The target is a universal stress protein from Paracoccaceae.

Target sequence: VVRGVKVPVLVAARAFAPITKVLLAFDGGASSQRALERIAQSPIMSALEVTVVTVGDSPAVEARLEAAQAHLQTLGVAAKTVLVAGQPETALGKLVEEQGFDLLVMGAYGHSRIRSMIIGSTTTEMIRSCKVPVLLVR

Starting binder sequence: MFIFLSDDGEFILAADETEENKHRFLLAILIAFGGEGDLSVYEKMKKMNFEDAVEYYEKYMKERKENQ

Here is the predicted structure of the unmutated complex.
């Protein structure tokens, strides 16, 4: 999608595919915190079911998952939580497919600027493996 | 791949080019950029076929700019 031409490139779609279930990947870093806040600020949240996921087994990140859920609750978002093992680039796509999420939200891992084709090979592979849109927040 | 970059560079929306993702991608823009009153717009758009949703969204954005 080219900036300023957001809609015309999508003119041929016929399938009805709404967004109801949202998966938010949270690792406690600044970008994931901003992603959490961006989603909580959306006035559309009352139409969505939010699950927060952390990939890995770090005790600090696990504790932050519980804090993230509590933070969302204070902002009016009742989120489920899940902890999964493995690498983000494979575990998140697998979870999306297995549990039927319609949107993946995550922080931009380690990048200081957003660039369309060079966000990083790991991020690109994850986007391609995810069958749903991915929202990356810096 | 469908890609949307926000004007301020704060986020990217990306999706593989499938028929299902065309509609979802449009709805995800509202989720990312939503303001006051957008819930009713979202609820209407999700009940439309894609072409009608595009036309509705374009009208909504035009009216939003005029109210700036």
């Amino acid at each position: 999608v080219v900036r300023g031409v957001k809609v015309p490139v999508l003119v041929a779609a016929r399938a009805f595919a709404p967004i109801t279930k949202v998966l938010l990947a949270f690792d406690g870093g600044a970008s994931s915190q901003r992603a959490l806040e961006r989603i909580a600020q959306s006035p559309i949240m009352s139409a969505l079911e939010v699950t927060v996921v952390t990939v890995g087994d770090s005790p600090a990140v696990e504790a932050r998952l519980e804090a993230a859920q509590a933070h969302l609750q204070t902002l009016g978002v009742a989120a489920k939580t899940v902890l999964v093992a493995g690498q983000p680039e494979t575990a998140l796509g697998k979870l999306v497919e297995e549990q039927g999420f319609d949107l993946l939200v995550m922080g931009a891992y380690g990048h200081s600027r957003i660039r369309s084709m060079i966000i990083g090979s790991t991020t690109t592979e994850m986007i391609r493996s995810c069958k749903v849109p991915v929202l990356l927040v810096r | 791949m469908f890609i949307f970059l926000s004007d301020d560079g704060e986020f990217i929306l990306a999706a593989d080019e499938t028929e299902e993702n065309k509609h979802r991608f449009l709805l995800a823009i509202l989720i990312a950029f939503g303001g006051e009153g957008d819930l009713s717009v979202y609820e209407k758009m999700k009940k439309m076929n894609f072409e009608d949703a595009v036309e509705y969204y374009e009208k909504y954005m035009k009216e939003r700019k005029e109210n700036q």

All structures and binding outcomes described here are computed predictions, not measurements.

I31R in the binder is expected to lower affinity for the target sharply. In the starting design, I31 on the first helix rests against target I19, I44, L48 and L103, and its backbone hydrogen-bonds to target S42. The mutant has no reliable bound pose, probably because this hydrophobic patch cannot accommodate a long, charged arginine.

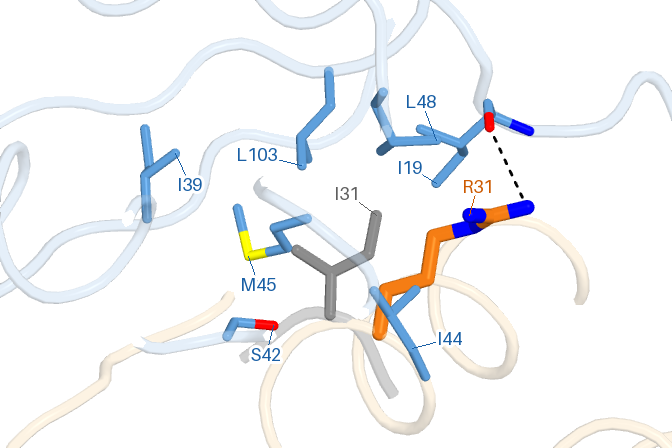
I31R near target I19, I44, L48 and L103, with the old side chain gray, the new one orange and target residues blue. Dashes in these pictures mark polar contacts in a single prediction; some don't hold up in repeat predictions, and the text doesn't count them.

The binder is changed by L13V, and the predicted result is enhanced binding. On the binder's second strand, L13 lies against target L135, whereas valine only grazes target P133, V134 and L135. Binder R24 gains hydrogen bonds to the target backbone at A17 and P18, and binder A28 replaces I31 against target L103, while binder H23 and L39 lose contacts. The smaller, strand-favoring valine may let its neighbors settle better. This mutant becomes the working design.

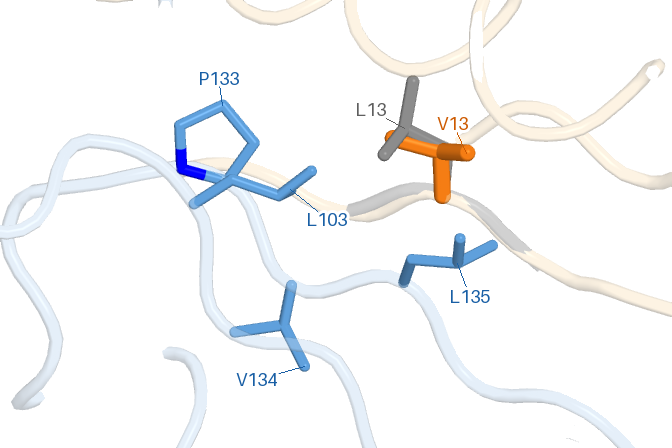
L13V near target L103, P133, V134 and L135.

Once V13H is introduced, the modelled interaction weakens greatly. Valine's light contact with target P133, V134 and L135 gives way to an uncertain binding mode. A bulkier, polar ring probably fits poorly against this nonpolar surface, and valine stays.

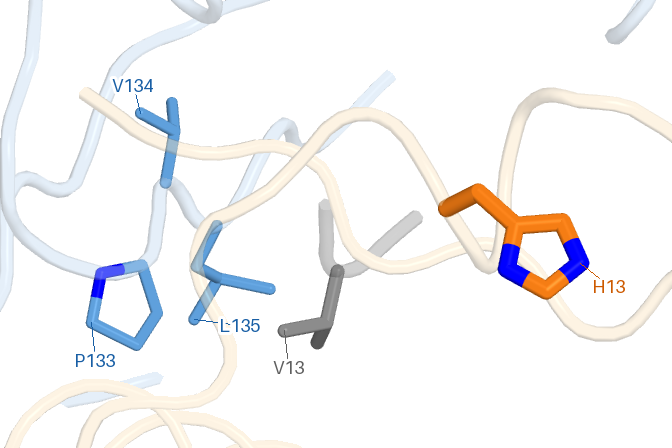
V13H, overlaid on the earlier pose, near target P133, V134 and L135.

The L39Q mutant loses predicted binding strength against the working design. L39, on the binder's second helix, skims target P43, I44, S46 and A47. Glutamine keeps these faint contacts except the one with A47, and binder L30 comes away from target I44. Looser coverage of I44 may account for the loss.

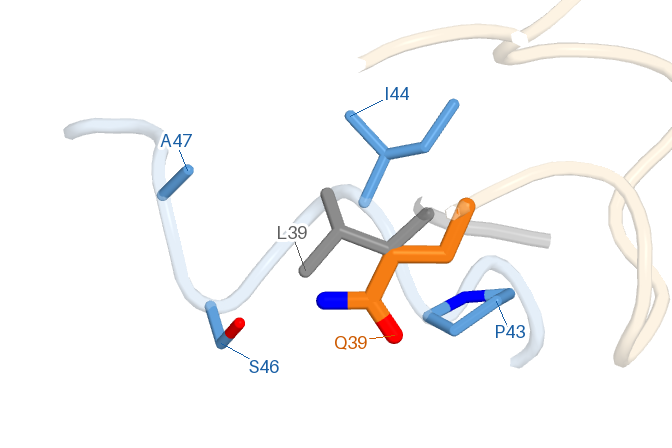
L39Q near target P43, I44, S46 and A47.

With E19I, the binder is predicted to bind the target far less readily. E19, on the binder's first helix, only brushes target R14, yet the mutant cannot be placed on the target with confidence. Glutamate may offer a useful opposite charge, but so faint a contact does not explain so large an effect.

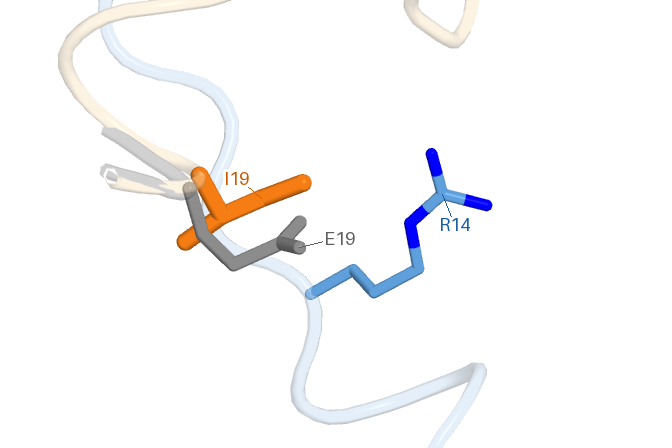
E19I, overlaid on the earlier pose, near target R14.

N21Q in the binder is expected to lower affinity considerably. N21, on the first helix, hydrogen-bonds to the backbone of target K131 and contacts target V132, while glutamine holds no lasting contact. The binder shifts: its G9 and E10 lose their hydrogen bonds to target R138, and E10 forms a salt bridge with target R38 instead. The extra methylene probably puts the amide out of position.

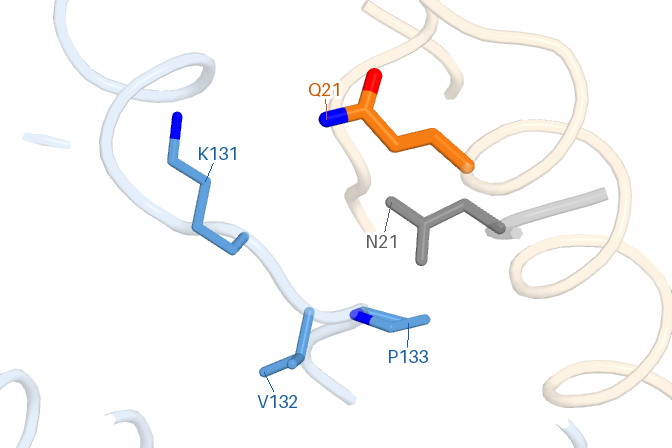
N21Q near target K131, V132 and P133.

The binder is changed by E10Q, G34P and E43I together, and the prediction is impaired binding. At binder loop position 10, glutamine retains the backbone hydrogen bond with target R138. Proline presses on target R38, which binder G34 only approached, and isoleucine loses the faint contact of binder E43 with target A47. Binder L39 gains contact with target I44. The decline cannot be assigned to any one change.

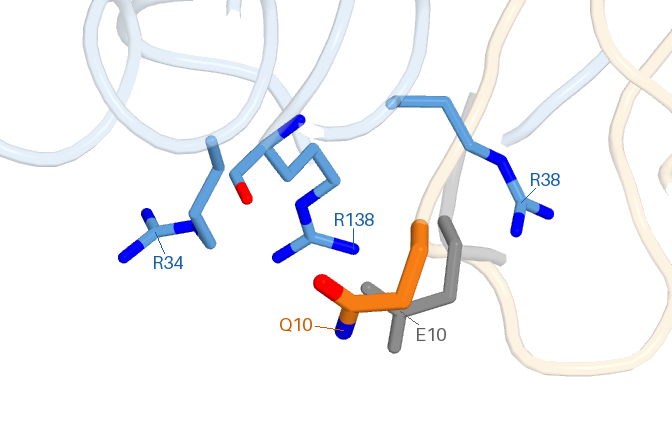
E10Q near target R34, R38 and R138.

Once K46R is introduced, the predicted interaction persists essentially unaltered. K46, on the binder's second helix, lies against target F16, and arginine also reaches target P18. Both side chains are long and positive, and the added contact brings no evident benefit, so lysine is retained.

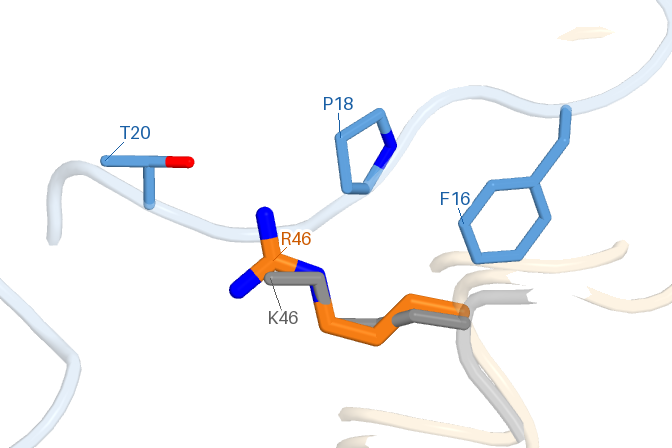
K46R near target F16, P18 and T20.

The mutant combining F11W, V13Y and L30Y loses much of the working design's predicted strength. Before these changes, binder F11 covers target R38, L135 and V137, binder V13 sits lightly by target P133 to L135, and binder L30 meets target I44. Afterward, no dependable pose emerges. Enlarging all three side chains probably crowds the interface, although their effects cannot be separated.

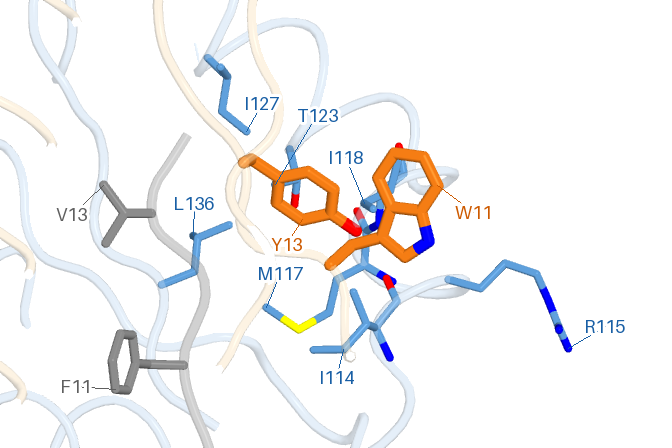
F11W and V13Y, overlaid on the earlier pose, with target I114, R115, I118, I127 and L136.

Carrying E10L, the binder is expected to bind much less readily. Binder E10 pairs backbone to backbone with target R138, but leucine lies against target R38 and V137 in a shifted pose. Binder F11 leaves target R38 and L135 and hydrogen-bonds to the backbone of target L136, while binder M1 loses target I127. Leucine may seek nonpolar contact and so pull the binder's strand out of register.

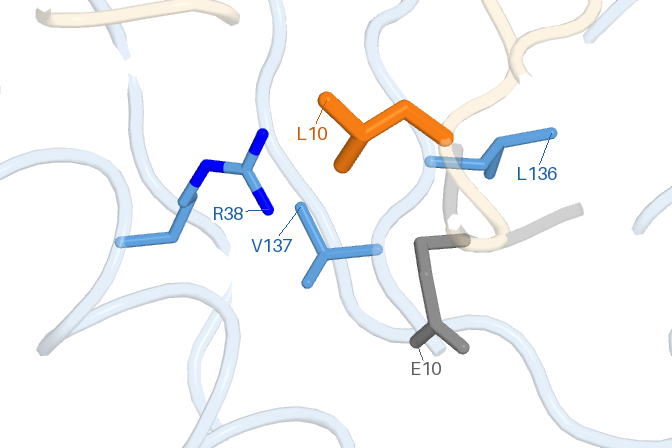
E10L, with the old binder overlaid on the new pose, near target R38, L136 and V137.

L5E in the binder is expected to raise affinity for the target. L5, on the first strand, has no consistent target contact, whereas glutamate forms a salt bridge with target R115. Binder I31 also regains target L103 as binder A28 releases it. The new charge pair is the likely source of the gain, and the change joins L13V in the working design.

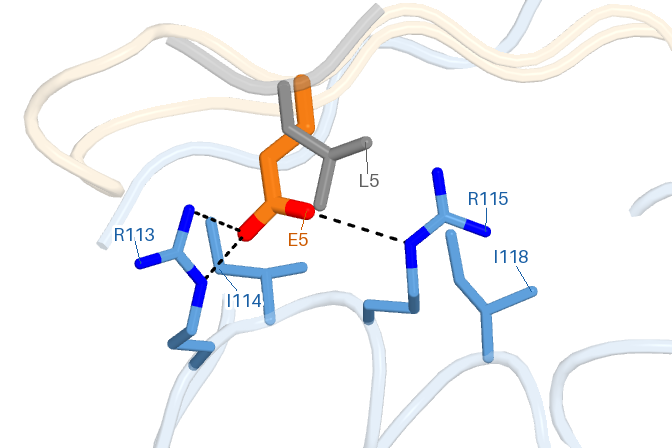
L5E near target R113, I114, R115 and I118.

The binder is changed by I12L, L39K and Y57F, and the computed outcome is stronger binding. At binder position 12, leucine preserves isoleucine's contacts with target I114, R115 and I118 and the backbone pairing with target L136. Binder K39 keeps leucine's contact with target P43, extends to I44 and hydrogen-bonds to S46. Position 57, on the binder's third helix, has no stable target contact with either ring. Lysine's nonpolar stem and charged tip offer a plausible explanation, but no mutant isolates it. All three changes enter the working design.

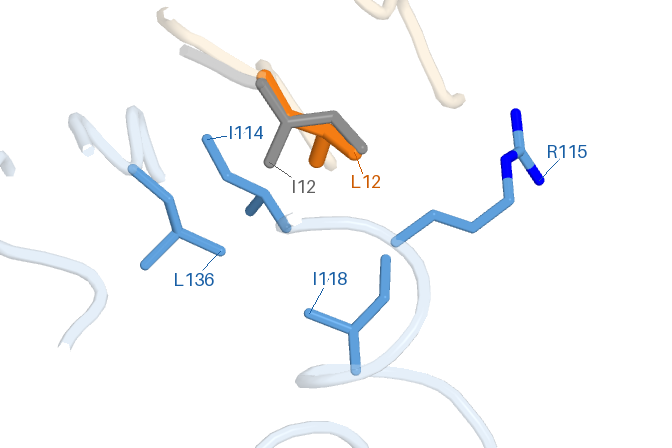
I12L near target I114, R115, I118 and L136.

Once H23K is introduced, the modelled interaction stays about the same. Neither residue at this position on the binder's first helix engages the target consistently, which probably explains the tolerance. Histidine is kept.

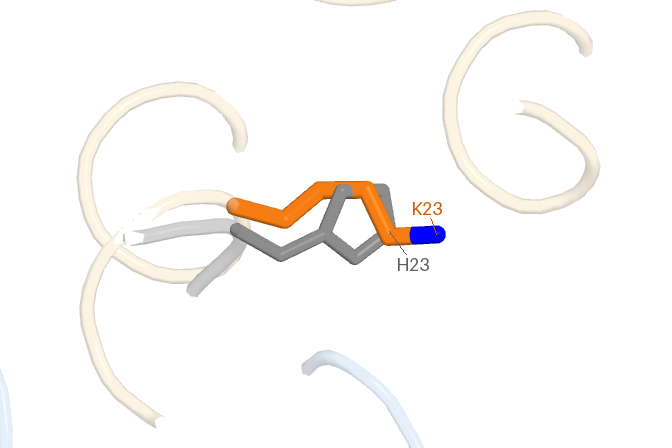
H23K, with no target residue close enough to be drawn.

The G34Y mutant falls far below the working design in predicted strength. G34 occupies a binder loop just within reach of target R38, Q41, S42 and P43, and tyrosine makes fuller contact with R38 and Q41. The added contact does not explain the loss. The loop may need glycine's small size or backbone freedom, which would also fit the earlier mutant containing G34P.

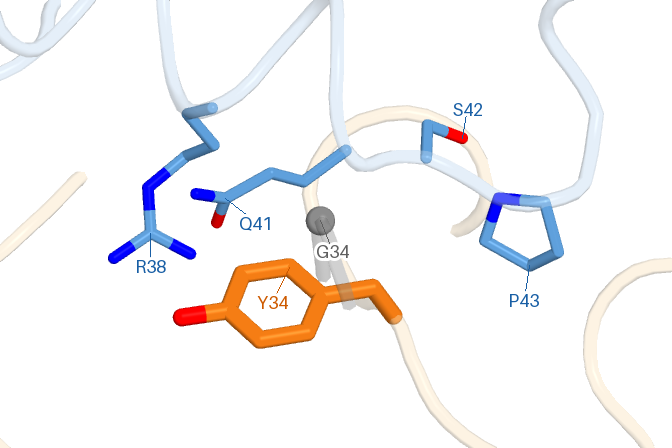
G34Y, with the old binder overlaid on the new pose, near target R38, Q41, S42 and P43.

With K46Q, the binder is predicted to bind much as before. In the working design, binder K46 no longer has a persistent target contact, and glutamine only grazes target F16. Together with K46R, this suggests that neither the charge nor the contact here matters much. Lysine remains.

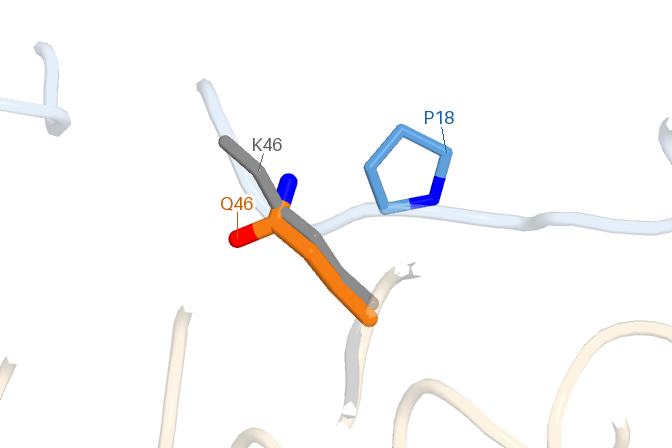
K46Q near target P18.

E10I in the binder is expected to lower affinity steeply. In the working design, E10 makes both a backbone hydrogen bond and a salt bridge with target R138. Isoleucine loses these and takes over target L135 and V137 from binder F11, which moves to target I114 and R115. As with E10L, a hydrophobic residue here appears to misalign the strand.

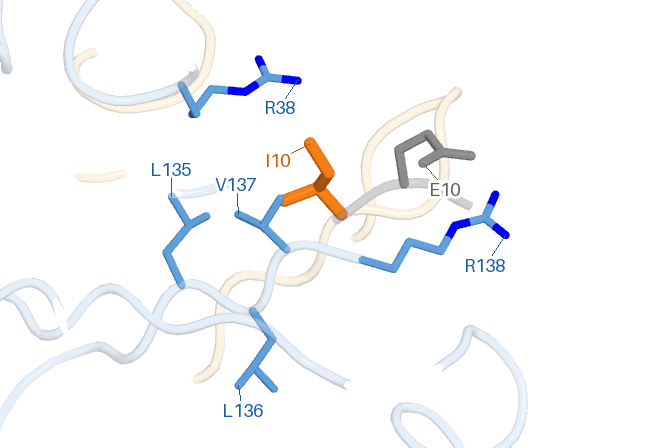
E10I near target R38, L135, V137 and R138.

The binder is changed by A28K, and severely impaired binding is predicted. A28, on the first helix, sits against target P133, and the lysine mutant has no well-defined bound position. This snug, nonpolar site probably lacks room for a long, charged side chain.

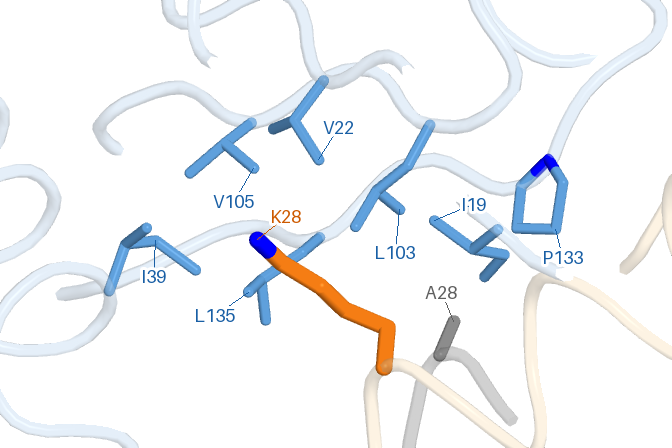
A28K, overlaid on the earlier pose, near target I19, L103, P133 and L135.

The best design overall carries L5E, I12L, L13V, L39K and Y57F. It is predicted to bind far better than the starting design, and its interface is modelled with confidence.

Final binder sequence: MFIFESDDGEFLVAADETEENKHRFLLAILIAFGGEGDKSVYEKMKKMNFEDAVEYFEKYMKERKENQ

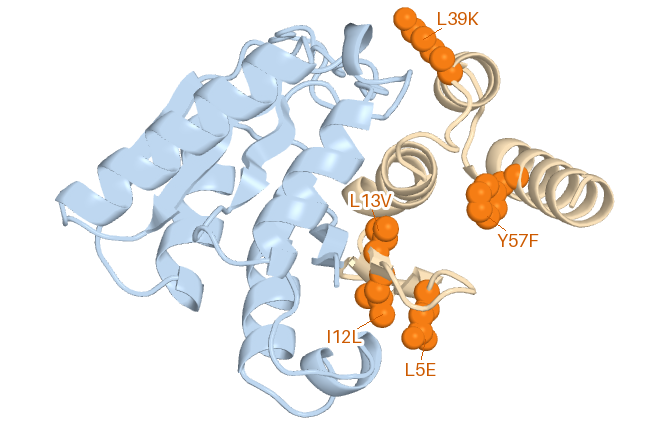
The final complex, with the target pale blue, the binder pale orange and side chains that differ from the start as orange spheres.

The predictions favor a binder that pairs a strand with the target's last strand, through backbone hydrogen bonds from binder positions 10, 12 and 14 to target R138, L136 and V134. Along this strand, binder F11 covers target L135 and V137, an aliphatic residue at binder position 12 meets target I114 and I118, and position 13 does best with a compact valine. On the binder's first helix, the preferred residues are isoleucine at 31 for the hydrophobic patch around target I19 and I44, alanine at 28 against target P133, and asparagine at 21 beside target V132.

Complementary charges surround this core: binder E5, E10 and D16 pair with target R115, R138 and R128, and binder R24 pairs with target D102. Binder K39 may help near target S46, while positions 23 and 46 tolerate the polar replacements tried. The predictions argue against long, charged side chains at binder positions 28 and 31, rings at 13, hydrophobic residues in place of E10 or E19, glutamine at 21 or 39, and bulk in place of G34.